The target was a bacterial uroporphyrin-III C-methyltransferase, or possibly one domain of it. The site was a highly charged helix, together with nearby loops and the ends of the chain.

Target sequence: MFKVQRIYDFKPTEQECAVFVDRLYPRGVTKEKFSRCRWLKEVCPSRELRRFYHENPQQNYPEFVLRYRSELTNAAQRQALAELKRLEKRHSHITLLTAVKDVRHSHIPVLLQALADSE

Starting antibody Fv: VH: QVQLVESGGGVVRPGRSLRLSCAASGFTFSNDFMNWVRQAPGKGLEWVAYISAILGTKYYRDSVKGRFTISRDDSKNTLYLQMNSLRTEDTAVYYCARLTVRGNSGDPGDAATYVWGLGTTVTVSS VL: DIVMTQSPLSLSVTPGEPASISCRSSQSLLDRYGDNYLDWYLQKPGHSPQLLIYLASNRASGVPDRFSGSGSGTEYTLKISRVEAEDVGVYYCMQDFAITYTFGQGTKLEIK

This is the structural model for those sequences.
């Protein structure tokens, strides 16, 4: 089961498997706290696609979704999705950590759908 | 006690169908990935399919894709394998198995929780 | 598919002596976090398989401490420090790195 949580709410003493799924190091998170989770950059949108989205988030989100879904079909991204699926087999919960405030209008819904669809 | 009990095996001709069932008890079935593994007479173990917990995502070995369908009924604690277009090379003992134990369904470090059934025999012969 | 190759395929051991079984994978089973996705099973005669070792080196509780696993990447070893009569059966390695599972061919252990 994949759960989503903001890294700022993450309690490192929990026994859950936690994976940070943003490209950039989370601002304001100590190295000690960050060491308590895994980091999987390969599932993240490209720098170019992230910039495109941030130029006009509301207008660009529909195209961002389509382009990010396409990026997730590349070899490196498929391998990273398989890594998350491998972890899911042995952990009751996989917590996907993000620094994003508006999770519903981010890469997270697209990533969750790709995990549900992957073979 | 964690227990898996298979049924539905039999002798059939090539091209026919069988449906296997696996009754589960002693663990929270809905939290676990469930597997079918087979063993042809005198041969080794061969994984066939699994179905994930919660979302019920299905995965198959290539040689059975399109012919076999794994499914689960969490309200009945039962795993199924629908086997269509059976071939002689499908002849085996079929095991229902927990190949992984997730922390919310048992102790992943306890060997007794990685339980397999006793198997049900499928014979495909002309 | 990841191919799993066991060696030897058959082993005859005097009681009280050690035994060693090798398993090789066609690609690395080591993830970026340091886990090796390789399990060992024993199928005793007339029985269904039972887990011995998970993630290459972790002995499942309830398994005697004479069993140990080691290895990383593409090469793995199961060792039995002193073979007992109850250890007879077929030993399988299984990879859990890919989405699909693959077993080795099995190693039959017999008492001499």
């Amino acid at each position: 089961m994949f759960k989503v949580q903001r890294i700022y709410d993450f309690k490192p003493t929990e026994q859950e498997c936690a994976v940070f799924v943003d490209r950039l190091y989370p601002r304001g998170v100590t190295k000690e706290k960050f060491s308590r989770c895994r980091w999987l950059k390969e599932v993240c949108p490209s720098r170019e696609l992230r910039r495109f989205y941030h130029e006009n988030p509301q207008q660009n989100y529909p195209e961002f979704v389509l382009r990010y879904r396409s990026e997730l079909t590349n070899a490196a991204q498929r391998q990273a999705l398989a890594e998350l699926k491998r972890l899911e087999k042995r952990h009751s919960h996989i917590t996907l950590l993000t620094a994003v405030k508006d999770v519903r209008h981010s890469h997270i819904p697209v990533l969750l759908q790709a995990l549900a669809d992957s073979e | 006690q964690v227990q898996l009990v298979e049924s539905g095996g039999g002798v059939v001709r090539p091209g026919r169908s069988l449906r296997l069932s696996c009754a589960a008890s002693g663990f929270t079935f809905s939290n676990d990935f469930m597997n079918w593994v087979r063993q042809a007479p005198g041969k080794g173990l061969e994984w066939v399919a699994y179905i994930s917990a919660i979302l019920g995502t299905k995965y198959y070995r290539d040689s059975v894709k399109g012919r076999f369908t794994i499914s689960r009924d969490d309200s009945k604690n039962t795993l199924y394998l629908q086997m269509n277009s059976l071939r002689t090379e499908d002849t085996a003992v079929y095991y229902c198995a927990r190949l992984t134990v997730r922390g919310n369904s048992g102790d992943p470090g306890d060997a007794a929780t990685y339980v397999w059934g006793l198997g049900t025999t499928v014979t495909v012969s002309s | 598919d990841i191919v799993m190759t066991q060696s030897p395929l058959s082993l005859s051991v005097t009681p009280g002596e050690p035994a060693s079984i090798s398993c090789r994978s066609s690609q690395s089973l080591l993830d970026r976090y340091g886990d090796n996705y390789l399990d060992w099973y024993l199928q005793k005669p007339g029985h269904s398989p039972q887990l011995l070792i998970y993630l290459a080196s972790n002995r499942a509780s309830g398994v005697p401490d004479r069993f140990s696993g080691s290895g990383s990447g593409t090469e793995y070893t199961l060792k039995i420090s002193r073979v007992e009569a109850e250890d007879v059966g077929v030993y399988y390695c299984m990879q859990d790195f890919a989405i699909t599972y693959t077993f080795g061919q099995g190693t039959k252990l017999e008492i001499k």

All structures and binding effects described here were computed, and none was measured. Numbering is sequential along each chain. Binder residues are marked VH or VL, and unmarked residues belong to the target. Each step mutated the best design so far, called the parent.

## Step 1: VH position 33

VH Phe33 to Ser was worth a look, because it greatly impaired predicted binding. The ring had rested against Glu88 and Lys89, and with serine no reliable complex emerged. In this background, the interface probably depended on that packing.

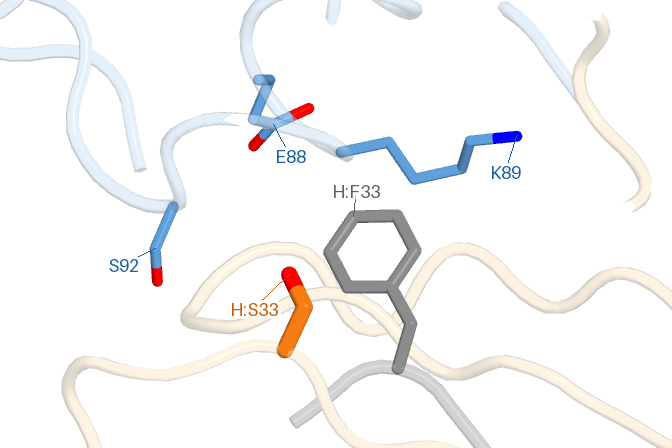
VH Phe33 to Ser, with the old side chain gray, the new one orange, and target Glu88, Lys89 and Ser92 blue. Throughout, dashed lines are the polar contacts of just the one model drawn; some don't hold up in repeat predictions, and the text doesn't count them.

## Step 2: VL position 32

The binder was altered by VL Arg32 to Lys, and its predicted grip loosened sharply. Arginine had formed salt bridges with Glu42 and Glu83, whereas the variant could not be placed with confidence. Lysine kept the charge, but its amine may span neighbouring acids less well than a broad guanidinium group.

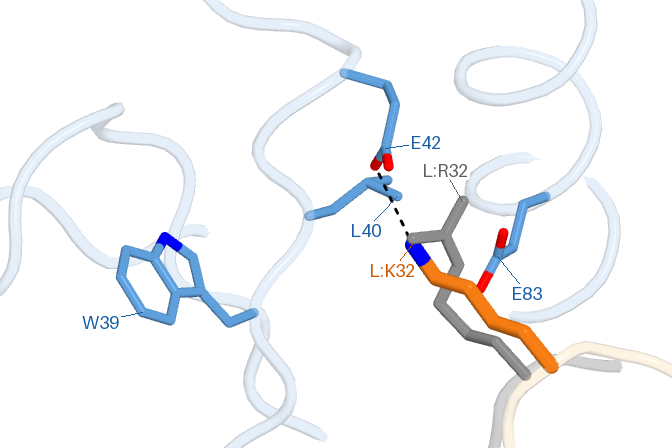
VL Arg32 to Lys, beside target Leu40, Glu42 and Glu83.

## Step 3: CDRs H1, H3 and L1

According to the structural model, VH Asp32 to Ser, VH Arg102 to Ile, VL Arg32 to Phe and VL Tyr37 to Asp together greatly decreased binding. No dependable pose remained. Losing the VL arginine's salt bridges was a plausible cause, but VH Arg102 had also hydrogen-bonded to the His91 and Ser92 backbone, and VL Tyr37 had lain against Arg86.

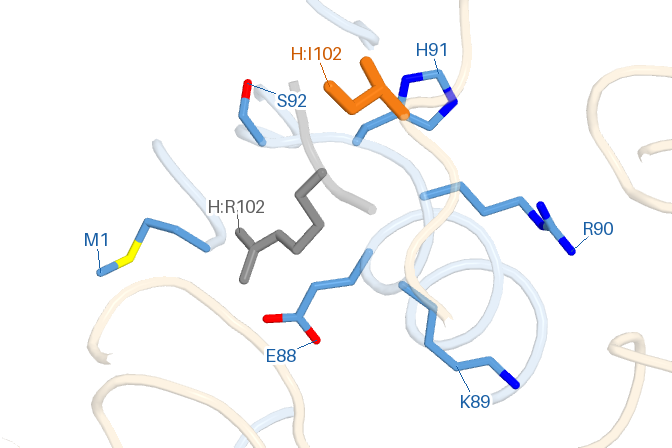
VH Arg102 to Ile, overlaid on the parent's pose near target Lys89, His91 and Ser92.

## Step 4: CDRs H1, H2 and L1

VH Phe33 to Trp, VH Tyr50 to Leu, VH Leu55 to Gly and VL Asp39 to Lys merited a look, because together they severely impaired predicted binding. The variant's placement was uncertain. VL Asp39 had paired with Arg90, so lysine may have brought repulsion, although side chains packing against Glu88, Lys89 and Ala116 changed too.

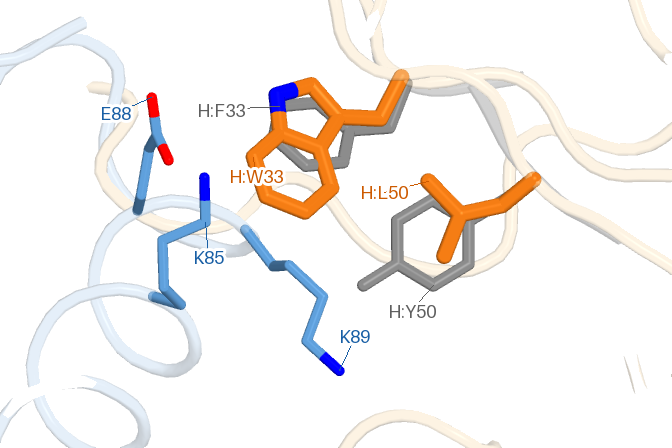
VH Phe33 to Trp and VH Tyr50 to Leu, overlaid on the parent's pose near target Lys85, Glu88 and Lys89.

## Step 5: VH position 54

The binder was altered by VH Ile54 to Gly, and its predicted grip tightened. Isoleucine had packed against Met1, which glycine only grazed. Elsewhere, VH Val101 and VH Tyr114 gained hydrogen bonds to Arg90 and VH Asn31 met His93, while VH Thr100 lost its bond to Lys89 and its packing against Arg90. Removing bulk perhaps let the loops settle differently. This variant became the parent.

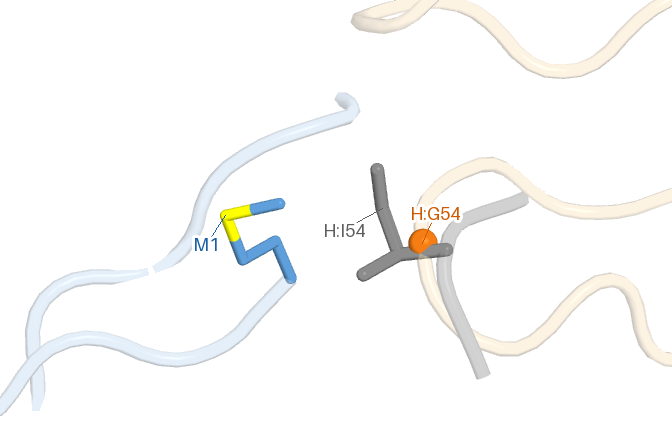
VH Ile54 to Gly, beside target Met1.

## Step 6: The VH loops and CDR L3

According to the model, VH Phe33 to Tyr, VH Thr57 to Ser, VH Arg102 to Val and VL Ile99 to Leu increased binding. Tyrosine preserved the ring's packing and added a hydrogen bond to Glu88. Valine, like the arginine before it, made only glancing contact, but removed a positive charge near a basic surface. Either could have helped, despite lost links from VH Tyr114 to Arg90 and VL Asp96 to Lys89. All four mutations were carried forward.

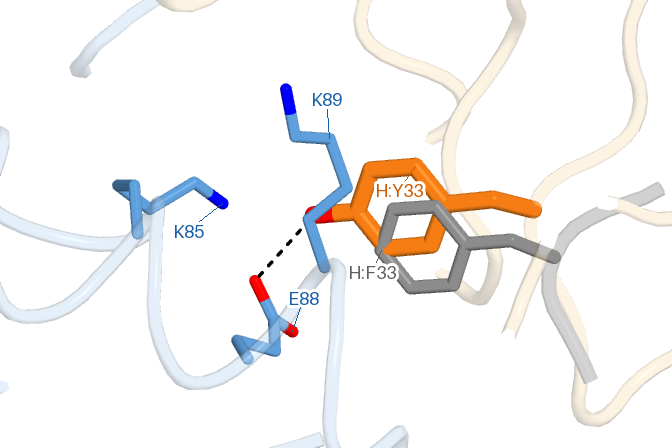
VH Phe33 to Tyr, beside target Lys85, Glu88 and Lys89.

## Step 7: CDRs H2, H3 and L3

VH Ser57 to Thr, VH Val102 to Thr, VL Phe97 to Arg and VL Tyr101 to Asp deserved attention, because they greatly impaired predicted binding. No trustworthy complex was obtained. The VL rings had lain against Arg86 and Lys89, and charged replacements may have spoiled that packing, with arginine also repelling Arg86.

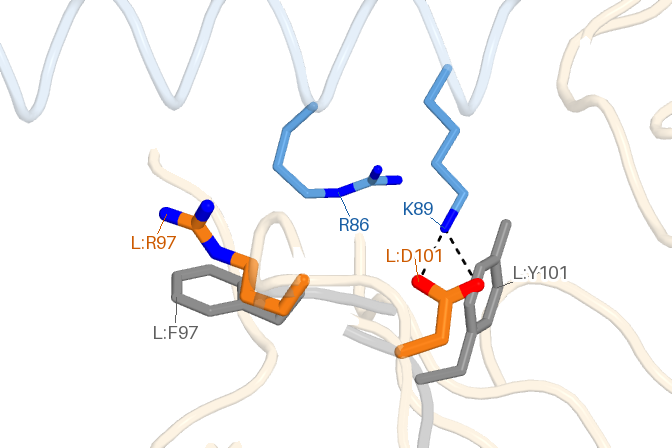
VL Phe97 to Arg and VL Tyr101 to Asp, beside target Arg86 and Lys89.

## Step 8: VL position 99

The binder was altered by VL Leu99 to Pro, and its predicted grip stayed about the same. Both residues hydrogen-bonded to Lys89 through their backbone, which probably explained the tolerance. The parent kept leucine.

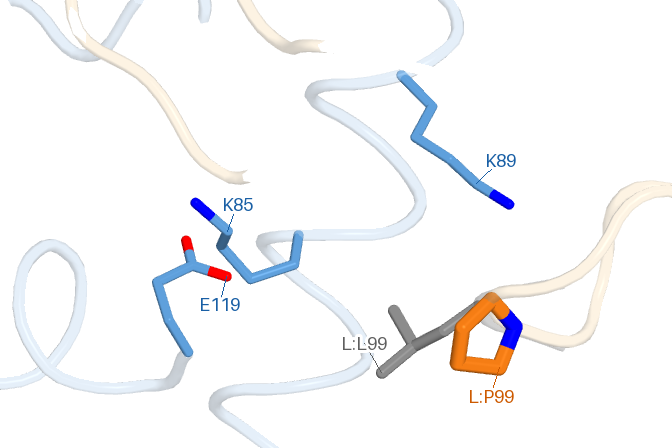
VL Leu99 to Pro, beside target Lys85, Lys89 and Glu119.

## Step 9: VH position 32

According to the structural model, VH Asp32 to Leu decreased binding. Aspartate had hydrogen-bonded to Ser92, whereas leucine merely brushed it, apparently giving up a polar contact without useful packing in return. Elsewhere, VL Leu99 gained contact with Lys85 and VL Tyr33 lost its packing against Trp39.

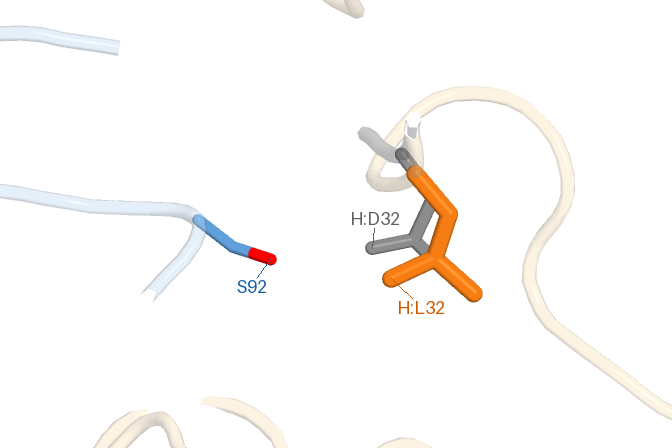
VH Asp32 to Leu, beside target Ser92.

## Step 10: CDRs H3, L2 and L3

VH Val102 to Tyr, VH Asn104 to Tyr, VL Leu55 to Gln and VL Phe97 to Tyr were worth examining, because they severely impaired predicted binding. The new VH rings reached Arg90, His91 and His93. However, VL position 55 let go of Arg90, and VL positions 37 and 97 stopped packing against Arg86. Losses along the helix seemingly outweighed the gains.

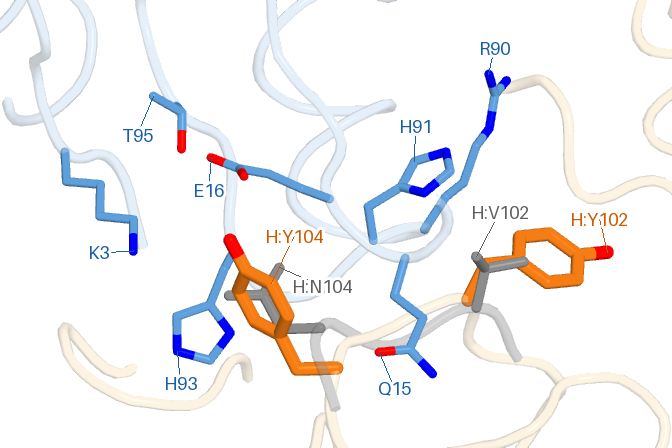
VH Val102 to Tyr and VH Asn104 to Tyr, near target Arg90, His91 and His93.

## Step 11: CDRs H3, L1 and L3

The binder received VH Val101 to Asn, VH Val102 to Asp, VL Arg32 to Lys and VL Asp96 to Tyr. Its predicted grip loosened greatly, leaving no reliable pose. Arg90 had been held by VH Val101 packing and a VL Asp96 salt bridge. Removing these may have compounded the lysine substitution, which had been harmful alone in step 2.

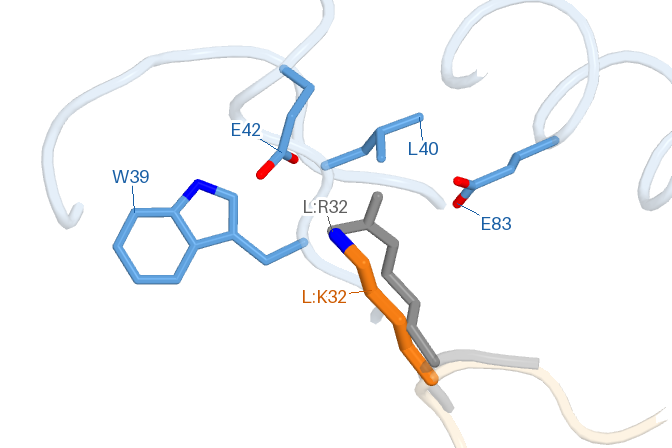
VL Arg32 to Lys, overlaid on the parent's pose near target Leu40, Glu42 and Glu83.

## Step 12: CDRs H1, H2 and L3

According to the model, VH Asp32 to Tyr, VH Tyr33 to Ser, VH Ser57 to Thr and VL Leu99 to Pro increased binding. VH Tyr32 traded a hydrogen bond to Ser92 for packing, VH Thr57 gained a hydrogen bond to Lys85, and VL Pro99 kept the backbone bond to Lys89. VH Ser33 scarcely reached Glu88 and Lys89, but VH Tyr59 now lay against Lys89, and VH Leu55 extended its packing to Phe2 and Leu115.

These gains may explain why the serine, so costly in step 1, was accommodated here, though no single mutation could be credited. This variant became the parent.

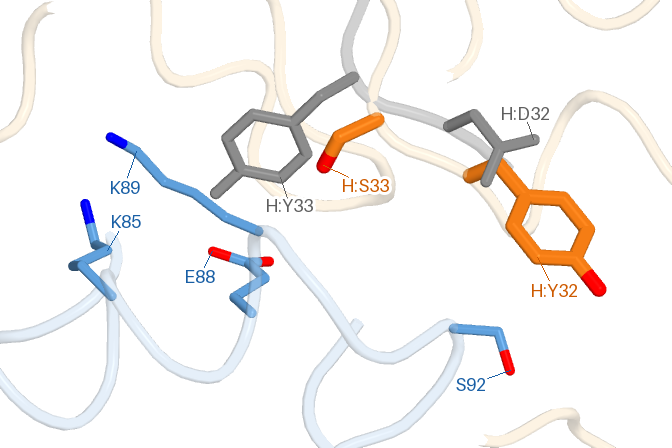
VH Tyr33 to Ser and VH Asp32 to Tyr, near target Glu88, Lys89 and Ser92.

## Step 13: CDRs H1, H3, L1 and L2

VH Asn31 to Gln, VH Val102 to Leu, VL Asp39 to Trp and VL Leu55 to Glu merited attention, because they greatly impaired predicted binding. Arg90 lost its salt bridge to VL Asp39 and its backbone bond with VH Val102. A new bridge from VL Glu55 did not rescue the variant, suggesting that the arrangement around Arg90 mattered beyond charge alone.

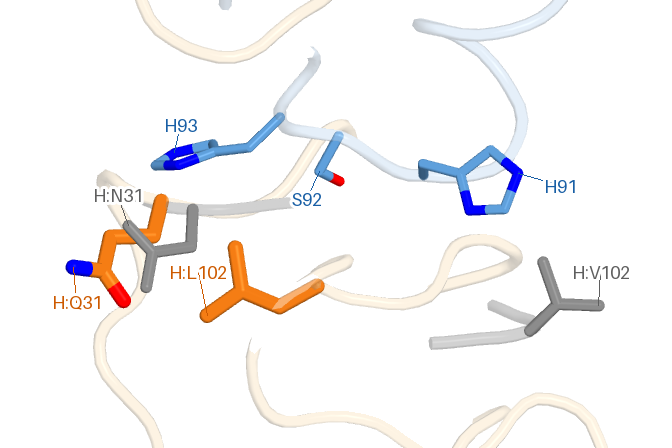
VH Val102 to Leu and VH Asn31 to Gln near target His91, Ser92 and His93, with the parent overlaid on the variant's pose.

## Step 14: CDRs H2 and L1

The binder was altered by VH Tyr59 to Thr, VL Arg32 to Thr, VL Tyr33 to Trp and VL Asp35 to Phe, and its predicted grip loosened. Tryptophan packed broadly, but salt bridges to Arg38, Glu42 and Glu83 disappeared, as did VH Tyr59's contacts with Lys89 and Glu119. VL Asp31 also came close to the like-charged Glu83. Added hydrophobic contact apparently could not offset these costs.

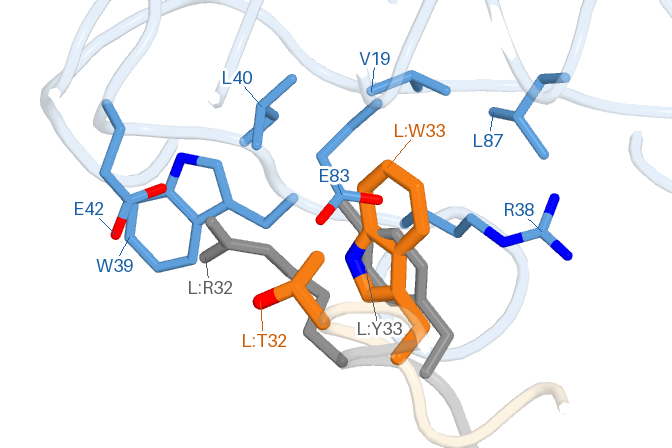
VL Tyr33 to Trp and VL Arg32 to Thr, near target Arg38, Leu40, Glu42 and Glu83.

## Step 15: VL position 32

According to the structural model, VL Arg32 to Lys decreased binding in this parent too, though less drastically than in step 2. Lysine retained the bridge to Glu42, but only packed against Glu83 and no longer rested on Leu40. Backbone bonds to Lys89 and Arg90 were lost elsewhere. This supported the inference that arginine's shape mattered.

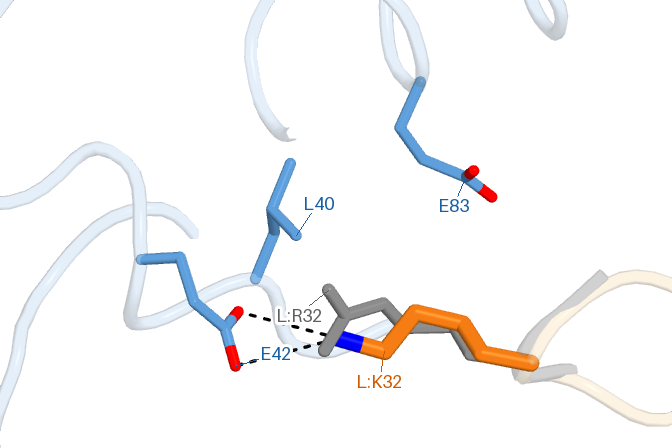
VL Arg32 to Lys, beside target Leu40, Glu42 and Glu83.

## Step 16: CDRs H2, H3 and L3

VH Leu55 to Arg, VH Gly103 to Glu, VL Asp96 to Glu and VL Phe97 to Trp were worth a look, because they severely impaired predicted binding. The VL replacements still engaged Arg90 and Arg86, although backbone bonds from VL position 96 to Lys89 and VH Val102 to Arg90 vanished. VH Arg55 lost leucine's contacts with Phe2, Leu115 and Ala116, probably because charge suited that hydrophobic patch poorly.

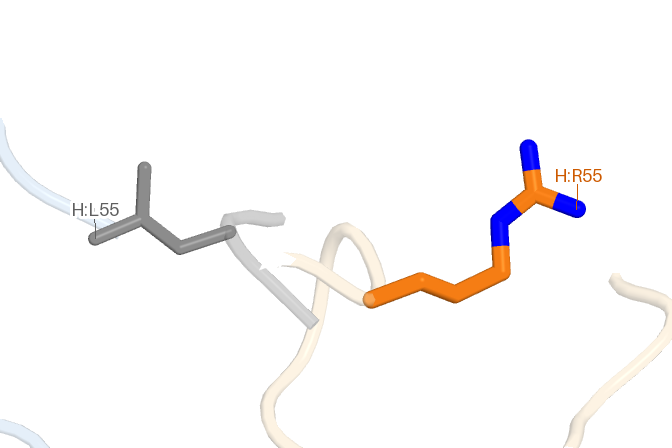
VH Leu55 to Arg, with the parent overlaid on the variant's pose.

## The overall best design

The variant from step 12 ranked highest: VH: QVQLVESGGGVVRPGRSLRLSCAASGFTFSNYSMNWVRQAPGKGLEWVAYISAGLGTKYYRDSVKGRFTISRDDSKNTLYLQMNSLRTEDTAVYYCARLTVVGNSGDPGDAATYVWGLGTTVTVSS VL: DIVMTQSPLSLSVTPGEPASISCRSSQSLLDRYGDNYLDWYLQKPGHSPQLLIYLASNRASGVPDRFSGSGSGTEYTLKISRVEAEDVGVYYCMQDFAPTYTFGQGTKLEIK

It differed from the start by VH Asp32 to Tyr, VH Phe33 to Ser, VH Ile54 to Gly, VH Arg102 to Val and VL Ile99 to Pro, and its predicted binding was far better.

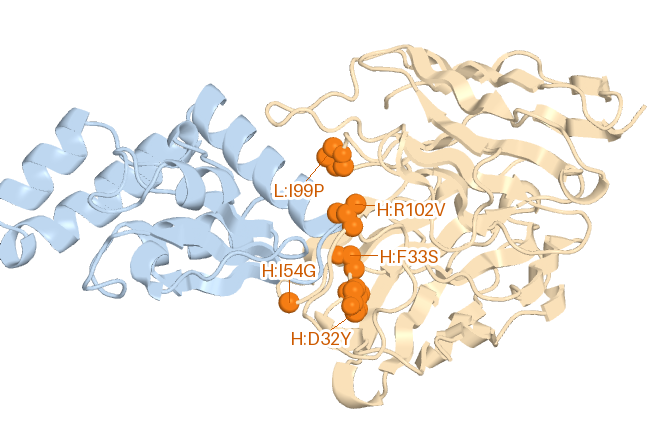
The whole complex, with the target pale blue, the binder pale orange and side chains that differ from the start as orange spheres.

## What this target wanted

The predictions favored surrounding the helix's basic residues with both acids and packing surfaces. Arg90 took salt bridges from VL Asp39 and VL Asp96, and aliphatic contact from VL Leu55, VH Val101 and VH Val102. Aromatic rings covered Arg86 (VL Tyr37, VL Phe97) and Lys89 (VH Tyr50, VH Tyr59, VL Tyr101), supported by CDR L3 backbone hydrogen bonds.

On the flanks, they favored VL Arg32 between Glu42 and Glu83, VL Asp35 opposite Arg38, and hydrophobic VH Leu55 next to a glycine. VH Tyr32, VH Ser33 and VH Thr57 were supported only in combination. The changes to avoid were lysine at VL position 32, leucine at VH position 32 and removal of the ring at VH position 33 without compensating contacts. Combined mutations also argued, less directly, against charging the packing positions or replacing the aspartates around Arg90.